# Mutating an antibody against yeast SYT1

SYT1 is an Arf guanine nucleotide exchange factor from Saccharomyces cerevisiae. The site considered here is mostly helical and mixes hydrophobic side chains with charged ones.

Target sequence: SRRSSSIVNALSSFVNLRSSSLSSSRQQHLQQQQQLQQKLDVSLEDLPPVPAPEFSDSCKDFLIKLAPYGKFIGIILTEKDDEFKKNCLNYLLTNCFEFKNDPLDIALRKLLMFLELPKETQQIDRLIMAFSFAYYKAQKSYSKKKGIECPWSNADQVYFIAFSLLMLHTDYFNPNNKSKMTKHDFVDLVHNDKYSGGNEIPMAVLTYFYENVTAK

Starting antibody Fv: VH: EVQLVQSGAEVKKPGASVKVSCKASGYWFIVYWIHWVRQAPGQGLEWIGGINPSLGTTKYRQKFQGRVTMTADTSTSTVYMELSSLRSEDTAVYYCARETRNTFNGTSPEGMDVWGQGTLVTVSS VL: DVQVTQSPSSLSASVGDRVTITCRSSQSLLRYYGYTYLSWYLHKPGKAPQLLIHEVSNRFSGVPDRFSGSGSGTDFTLTISSLQPEDFATYYCMQSRQLPYTFGQGTKVEIK

A model of the two together, with the target as the first chain:
Amino acid sequence: SRRSSSIVNALSSFVNLRSSSLSSSRQQHLQQQQQLQQKLDVSLEDLPPVPAPEFSDSCKDFLIKLAPYGKFIGIILTEKDDEFKKNCLNYLLTNCFEFKNDPLDIALRKLLMFLELPKETQQIDRLIMAFSFAYYKAQKSYSKKKGIECPWSNADQVYFIAFSLLMLHTDYFNPNNKSKMTKHDFVDLVHNDKYSGGNEIPMAVLTYFYENVTAK
Amino acid sequence: EVQLVQSGAEVKKPGASVKVSCKASGYWFIVYWIHWVRQAPGQGLEWIGGINPSLGTTKYRQKFQGRVTMTADTSTSTVYMELSSLRSEDTAVYYCARETRNTFNGTSPEGMDVWGQGTLVTVSS
Amino acid sequence: DVQVTQSPSSLSASVGDRVTITCRSSQSLLRYYGYTYLSWYLHKPGKAPQLLIHEVSNRFSGVPDRFSGSGSGTDFTLTISSLQPEDFATYYCMQSRQLPYTFGQGTKVEIK
């Protein structure tokens, strides 16, 4: 993995929180895989060359070929502005993650528990944007099934809040930052943002997000 | 209200350096990229580089790589652009401008919505 | 780098005239999720550039409805339907699809 970006280092600590939303069987398997990877000290450069997609590959076919790459799948699928790889990433996030019952902060932690965050800012952007679309679609579908109004206006609003939560965590837990963002300042600044729809998020929900992101 | 306020005009000799400041107010300073754009006399607008103040990530146009340094001071909500080894061709008005949306990669479909008033830098022998 | 070219480089017009400025990029400015990364700016001597149009056709806050943008892919147009005295300025298109940001060469709109 690449470790030259301060974004990657700061956001990696975000993943430390454990989640009980996964099934017990899946949690056990993932814990075992994590232990093996830690013991082996594996990086993407140490793995065999990533296979190219074949002409007839579906997204599922190609993701099966990527399975041995584990946590690096997100890095692989965001390496370039590639429509097929974007579709594969959307397939992965829609079919291999369960987001419908999760507040955004929990869903984001789930994502980063299983996928290593890319180091390059354009790759991070592609990953988080794809996550935001998958999360929004899951929430919209769930709300429709339950006969309630979706709490999110669109995927761009989800992206803005996800970005804000990641930056809040980075700011709050940076030991070099002596002027940390307070709860009141965070809620006010996000709620006053009209271009990305932060003003549509209830202040109580933003307060909840701040408290959960800054808790240790 | 969102505002960017720049430092005053500078007169410099060739070979010197200049450091222009851009103080932000009215928004969450650290999550928005700030770009620098200049206009030399009789020329069009030219992007120099940009910085994300929270992460310290910078991107520079290749022709300025090695001569430009952009920094941010989060305690004063101020971005700085320092240009070294000045030449007469560097005479220009220098603007800071805010990216309209906060993004990881420093780009958005809306471009740059808020601009500083400009700082004239004159390089003369 | 994405190159952006404007036409014409200058034009003379009278108050009330319809003015059309074109902008062409060296590659498509469309990106995934349907956004097109083109904006237009107005620039007068001694003043900062002002955002006029973002994402091809959306007027920025406070911009009069005589300004309109259109286009797709690589070809874009700014139209001023009825030129006013305050509209004599230099106009720039800019691509924001990727860094480095690149501007067109500018179109100076002059009286007469």

Every structure and effect on binding described here is computed, not measured. Antibody residues are marked heavy or light, and all others belong to SYT1; numbering is sequential along each chain. Each round mutates the parent sequence, meaning the best design so far.

## Round 1

Q: What does heavy p.Phe104Leu/light p.Tyr33Glu do?

A: The pair is predicted to diminish binding greatly and is dropped. In the parent sequence, heavy Phe104 in CDR-H3 nestles among Ile124, Asp125, Ile128, Phe163 and Met167, while light Tyr33 in CDR-L1 lies against Met129 and Phe133. The mutant cannot be placed reliably. Losing either aromatic ring could be responsible.

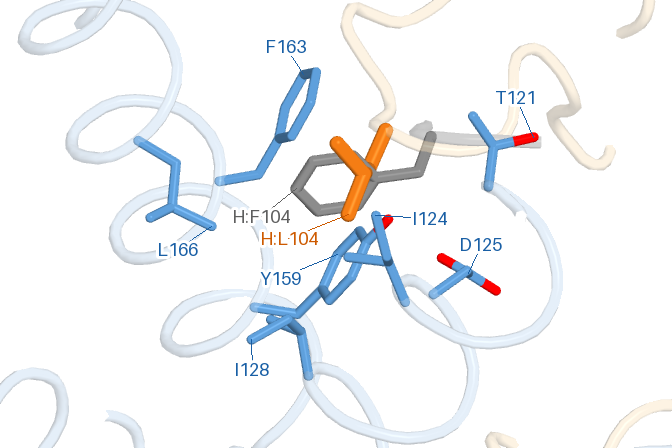
Heavy p.Phe104Leu near Ile124, Ile128 and Phe163, with the old side chain gray, the new one orange and target residues blue. The close-ups each come from a single predicted structure, whose polar contacts are dashed; a bond that most other predictions lack is treated as absent in the text.

## Round 2

Q: How does light p.Arg31Tyr/p.His54Tyr fare?

A: This variant is predicted to bind more tightly and becomes the parent sequence. Light Arg31 in CDR-L1 forms a salt bridge with Asp81 but sits near positively charged Arg126; its replacement only grazes both. In the framework, light Tyr54 brushes Tyr195, where histidine has no stable contact. Elsewhere, light Tyr33 gains contact with Ala155, and heavy Tyr32 loses its hydrogen bond to Asp193. Relief of charge repulsion may help, but neither mutation is tested alone.

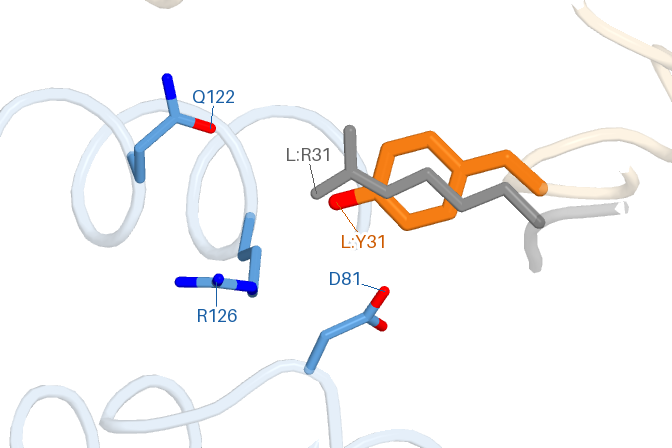
Light p.Arg31Tyr with target Asp81, Gln122 and Arg126.

## Round 3

Q: What follows from heavy p.Arg101Gln, in CDR-H3?

A: Much weaker binding is predicted, so arginine stays. Heavy Arg101 forms a salt bridge with Asp156, and the mutant has no dependable bound arrangement. Glutamine can hydrogen-bond but is neutral, which suggests that the charge matters.

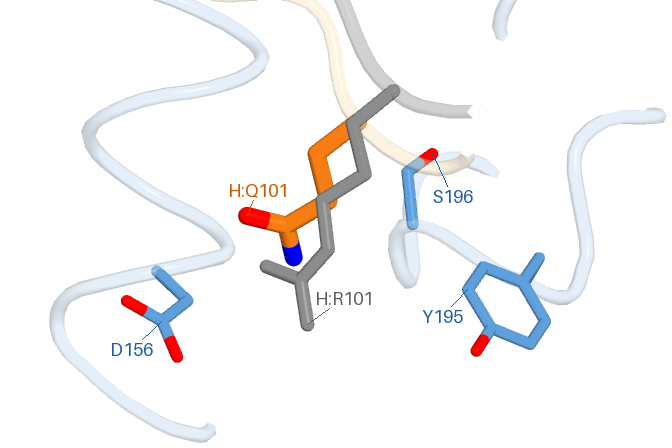
Heavy p.Arg101Gln with target Asp156, Tyr195 and Ser196.

## Round 4

Q: What about the combination heavy p.Arg101Gln/light p.Tyr54His?

A: It is predicted to bind far more weakly and is set aside. It removes both the charge facing Asp156 and the tyrosine skimming Tyr195, and its placement is uncertain. Since the heavy mutation is so costly alone, this says little about light position 54.

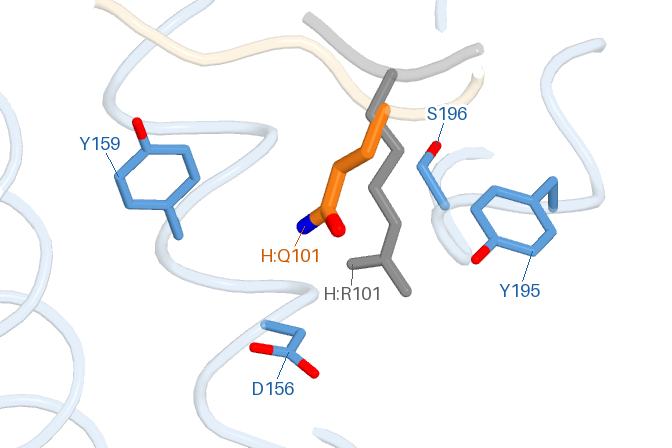
Heavy p.Arg101Gln with target Asp156, Tyr159 and Tyr195.

## Round 5

Q: How does heavy p.Phe104His affect binding?

A: It is predicted to diminish binding sharply, and phenylalanine is retained. The phenyl ring has largely hydrophobic neighbours, here including Ile7, Tyr159 and Leu166. Histidine's contacts are uncertain, but its smaller, more polar ring probably suits this pocket poorly.

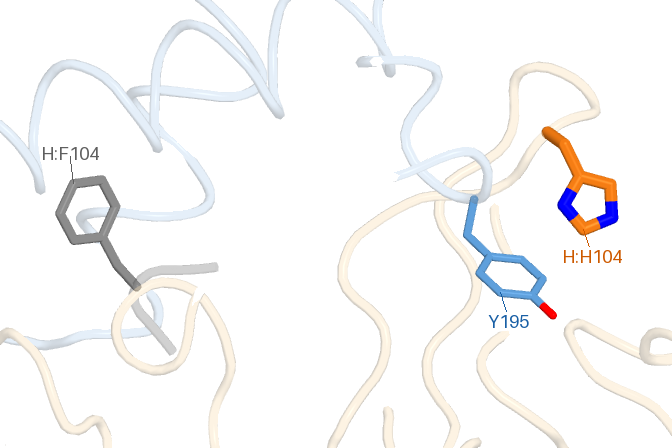
Heavy p.Phe104His with target Tyr195, the old binder overlaid on the new pose.

## Round 6

Q: What happens with heavy p.Arg101His?

A: The antibody is predicted to bind much more weakly, leaving the parent sequence in place. No trustworthy complex emerges. Histidine is shorter than arginine and mostly uncharged at neutral pH, so, like glutamine, it presumably cannot replace the salt bridge to Asp156.

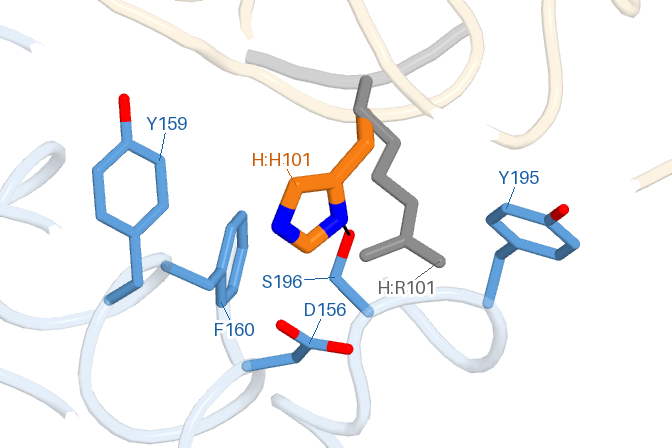
Heavy p.Arg101His with target Asp156, Tyr159 and Phe160.

## Round 7

Q: What is the effect of heavy p.Ile30Gln, in CDR-H1?

A: It is predicted to boost binding and is carried forward. Isoleucine rests a nonpolar side chain against Asp171, whereas glutamine hydrogen-bonds to it. An amide is plausibly the better partner for a carboxylate. The gain comes even though heavy Phe104 loses contact with Leu166.

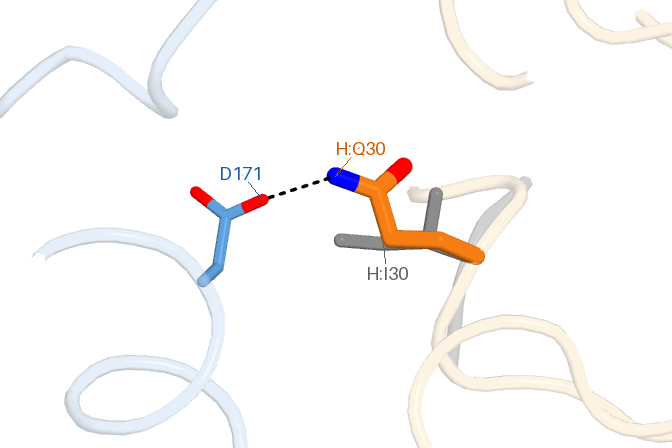
Heavy p.Ile30Gln with target Asp171.

## Round 8

Q: How does heavy p.Phe104Trp compare with the parent sequence?

A: It is predicted to bind far more weakly and is discarded. Phenylalanine fits between Ile124, Ile128, Phe163 and Met167, with a backbone hydrogen bond to Tyr159. The mutant has no reliable placement, but tryptophan may be too bulky; aromatic character alone seems insufficient.

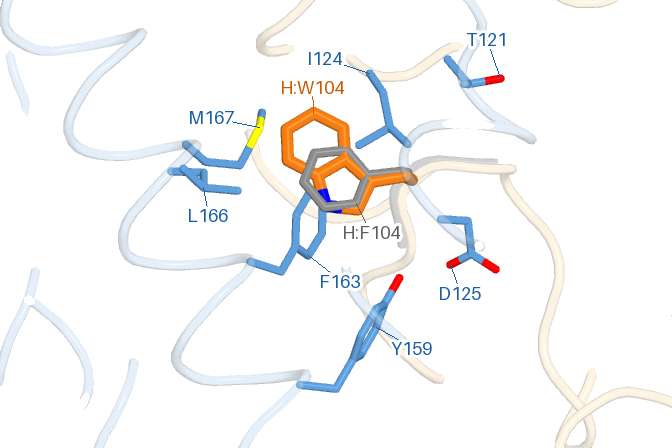
Heavy p.Phe104Trp with target Ile124, Phe163 and Met167.

## Round 9

Q: And what does heavy p.Phe104Asn do?

A: It is predicted to diminish binding severely, so phenylalanine remains. The new contacts cannot be trusted, but a small polar amide would probably leave the hydrophobic pocket underfilled. Together, the substitutions here suggest a need for both phenylalanine's shape and its nonpolar surface.

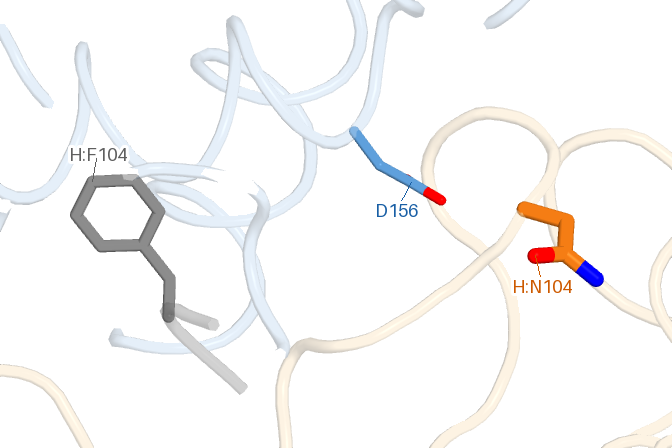
Heavy p.Phe104Asn with target Asp156, the old binder overlaid on the new pose.

## Round 10

Q: What comes of heavy p.Thr103Val/light p.Tyr35Asp?

A: Predicted binding is far weaker, and neither mutation is kept. Heavy Thr103 only skims Asp125, Tyr159 and Phe163, while light Tyr35 in CDR-L1 leans on Asp156 and hydrogen-bonds to it. Aspartate there might repel Asp156, but with two changes and no credible complex, the cause stays open.

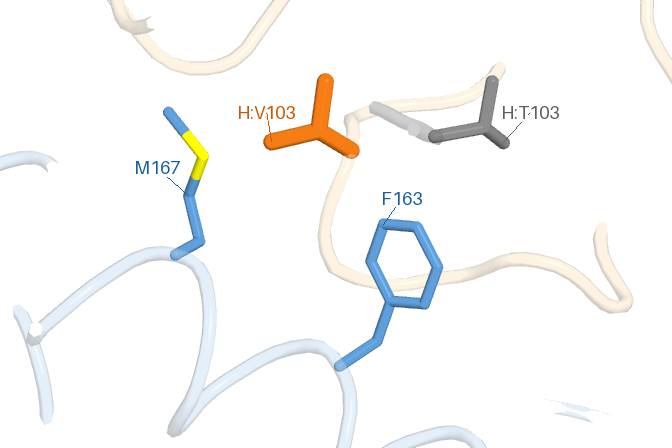
Heavy p.Thr103Val with target Phe163 and Met167, the old binder overlaid on the new pose.

## Round 11

Q: How does binding respond to heavy p.Trp28Tyr/p.Asn102Pro?

A: The pair is predicted to boost binding greatly and joins the parent sequence. In CDR-H1, heavy Trp28 touches Met167, Leu168, Met181, Phe186 and Leu189; tyrosine lies against Met181 and Asp185 and hydrogen-bonds to Asp171, while heavy Gln30 loses its own bond to that aspartate. In CDR-H3, heavy Pro102 keeps asparagine's contact with Phe163 and adds Phe160.

Heavy Val31 and heavy Tyr32 also reach Leu189, and heavy Phe104 regains Leu166. Tyrosine may suit the acidic edge, and proline may stiffen the loop while offering the aromatic rings a nonpolar face. Their contributions cannot be separated.

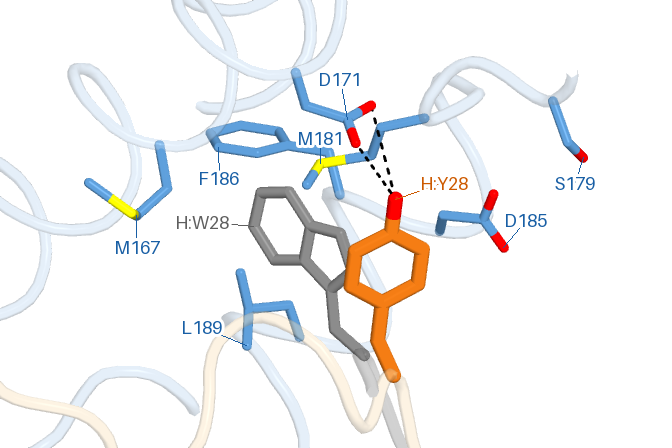
Heavy p.Trp28Tyr with target Asp171, Met181, Asp185 and Leu189.

## Round 12

Q: What happens with heavy p.Pro53Gln/p.Thr103Tyr?

A: Predicted binding is about the same, and the parent sequence stands. Heavy Pro53 in CDR-H2 has no consistent contact, and glutamine just reaches Asn177. Heavy Tyr103 keeps threonine's contact with Tyr159 and adds Phe163. Heavy Gln30 gains hydrogen bonds, but packing against Ile7, Thr121 and Leu189 is reduced, so the changes may offset each other.

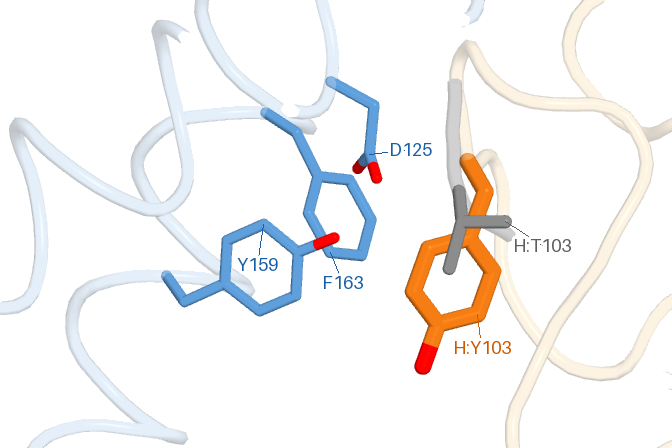
Heavy p.Thr103Tyr with target Asp125, Tyr159 and Phe163.

## Round 13

Q: What is the effect of heavy p.Pro53Thr?

A: It leaves predicted binding essentially unchanged and is not adopted. Neither residue engages the target steadily, which may explain the tolerance. Nearby, heavy Leu55 trades Ile7 for Thr121.

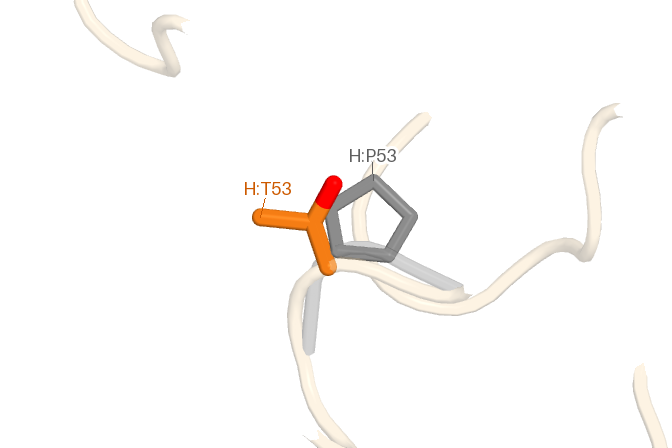
Heavy p.Pro53Thr, with no target residue close enough to draw.

## Round 14

Q: How does heavy p.Asn105Arg/p.Glu110Phe, in CDR-H3, fare?

A: It is predicted to bind about as tightly as the parent sequence, which is retained. Heavy Arg105 replaces asparagine's hydrogen bond to Asp125 with a salt bridge and adds a backbone hydrogen bond to Gln122. Heavy Phe110 rests against Tyr195, as glutamate does. The contacts do not explain why the added bonds bring no gain.

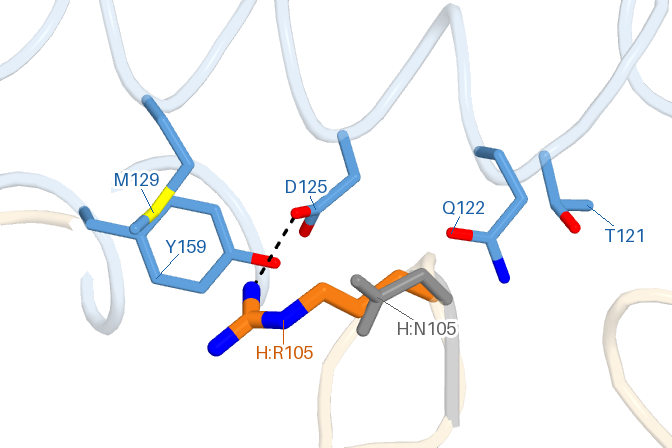
Heavy p.Asn105Arg with target Gln122, Asp125 and Met129.

## The resulting design

The best design comes from round 11 and is predicted to bind far more tightly than the start. It carries heavy p.Trp28Tyr/p.Ile30Gln/p.Asn102Pro and light p.Arg31Tyr/p.His54Tyr.

Final sequence: VH: EVQLVQSGAEVKKPGASVKVSCKASGYYFQVYWIHWVRQAPGQGLEWIGGINPSLGTTKYRQKFQGRVTMTADTSTSTVYMELSSLRSEDTAVYYCARETRPTFNGTSPEGMDVWGQGTLVTVSS VL: DVQVTQSPSSLSASVGDRVTITCRSSQSLLYYYGYTYLSWYLHKPGKAPQLLIYEVSNRFSGVPDRFSGSGSGTDFTLTISSLQPEDFATYYCMQSRQLPYTFGQGTKVEIK

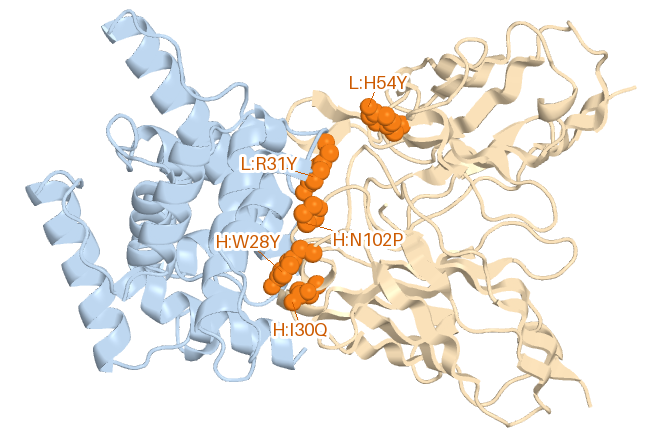
The final complex, with the target pale blue, the binder pale orange and side chains that differ from the start as orange spheres.

## What SYT1 wants from a binder

The predictions most clearly favor two CDR-H3 anchors: heavy Phe104 in the pocket around Ile124, Ile128, Phe163 and Met167, and heavy Arg101 opposite Asp156. Near Asp171, they prefer polar glutamine to isoleucine at heavy position 30.

As pairs, they favor heavy Tyr28 by Asp171 with heavy Pro102 against Phe160 and Phe163, and neutral light Tyr31 near Arg126 with light Tyr54 against Tyr195. Light Tyr33 and light Tyr35 appear worth keeping, although their acidic replacements are tested only alongside other mutations. Heavy positions 53, 103, 105 and 110 tolerate some changes without predicted benefit.

Above all, the predictions argue against removing the positive charge at heavy position 101, or putting a smaller, larger or more polar side chain at heavy position 104.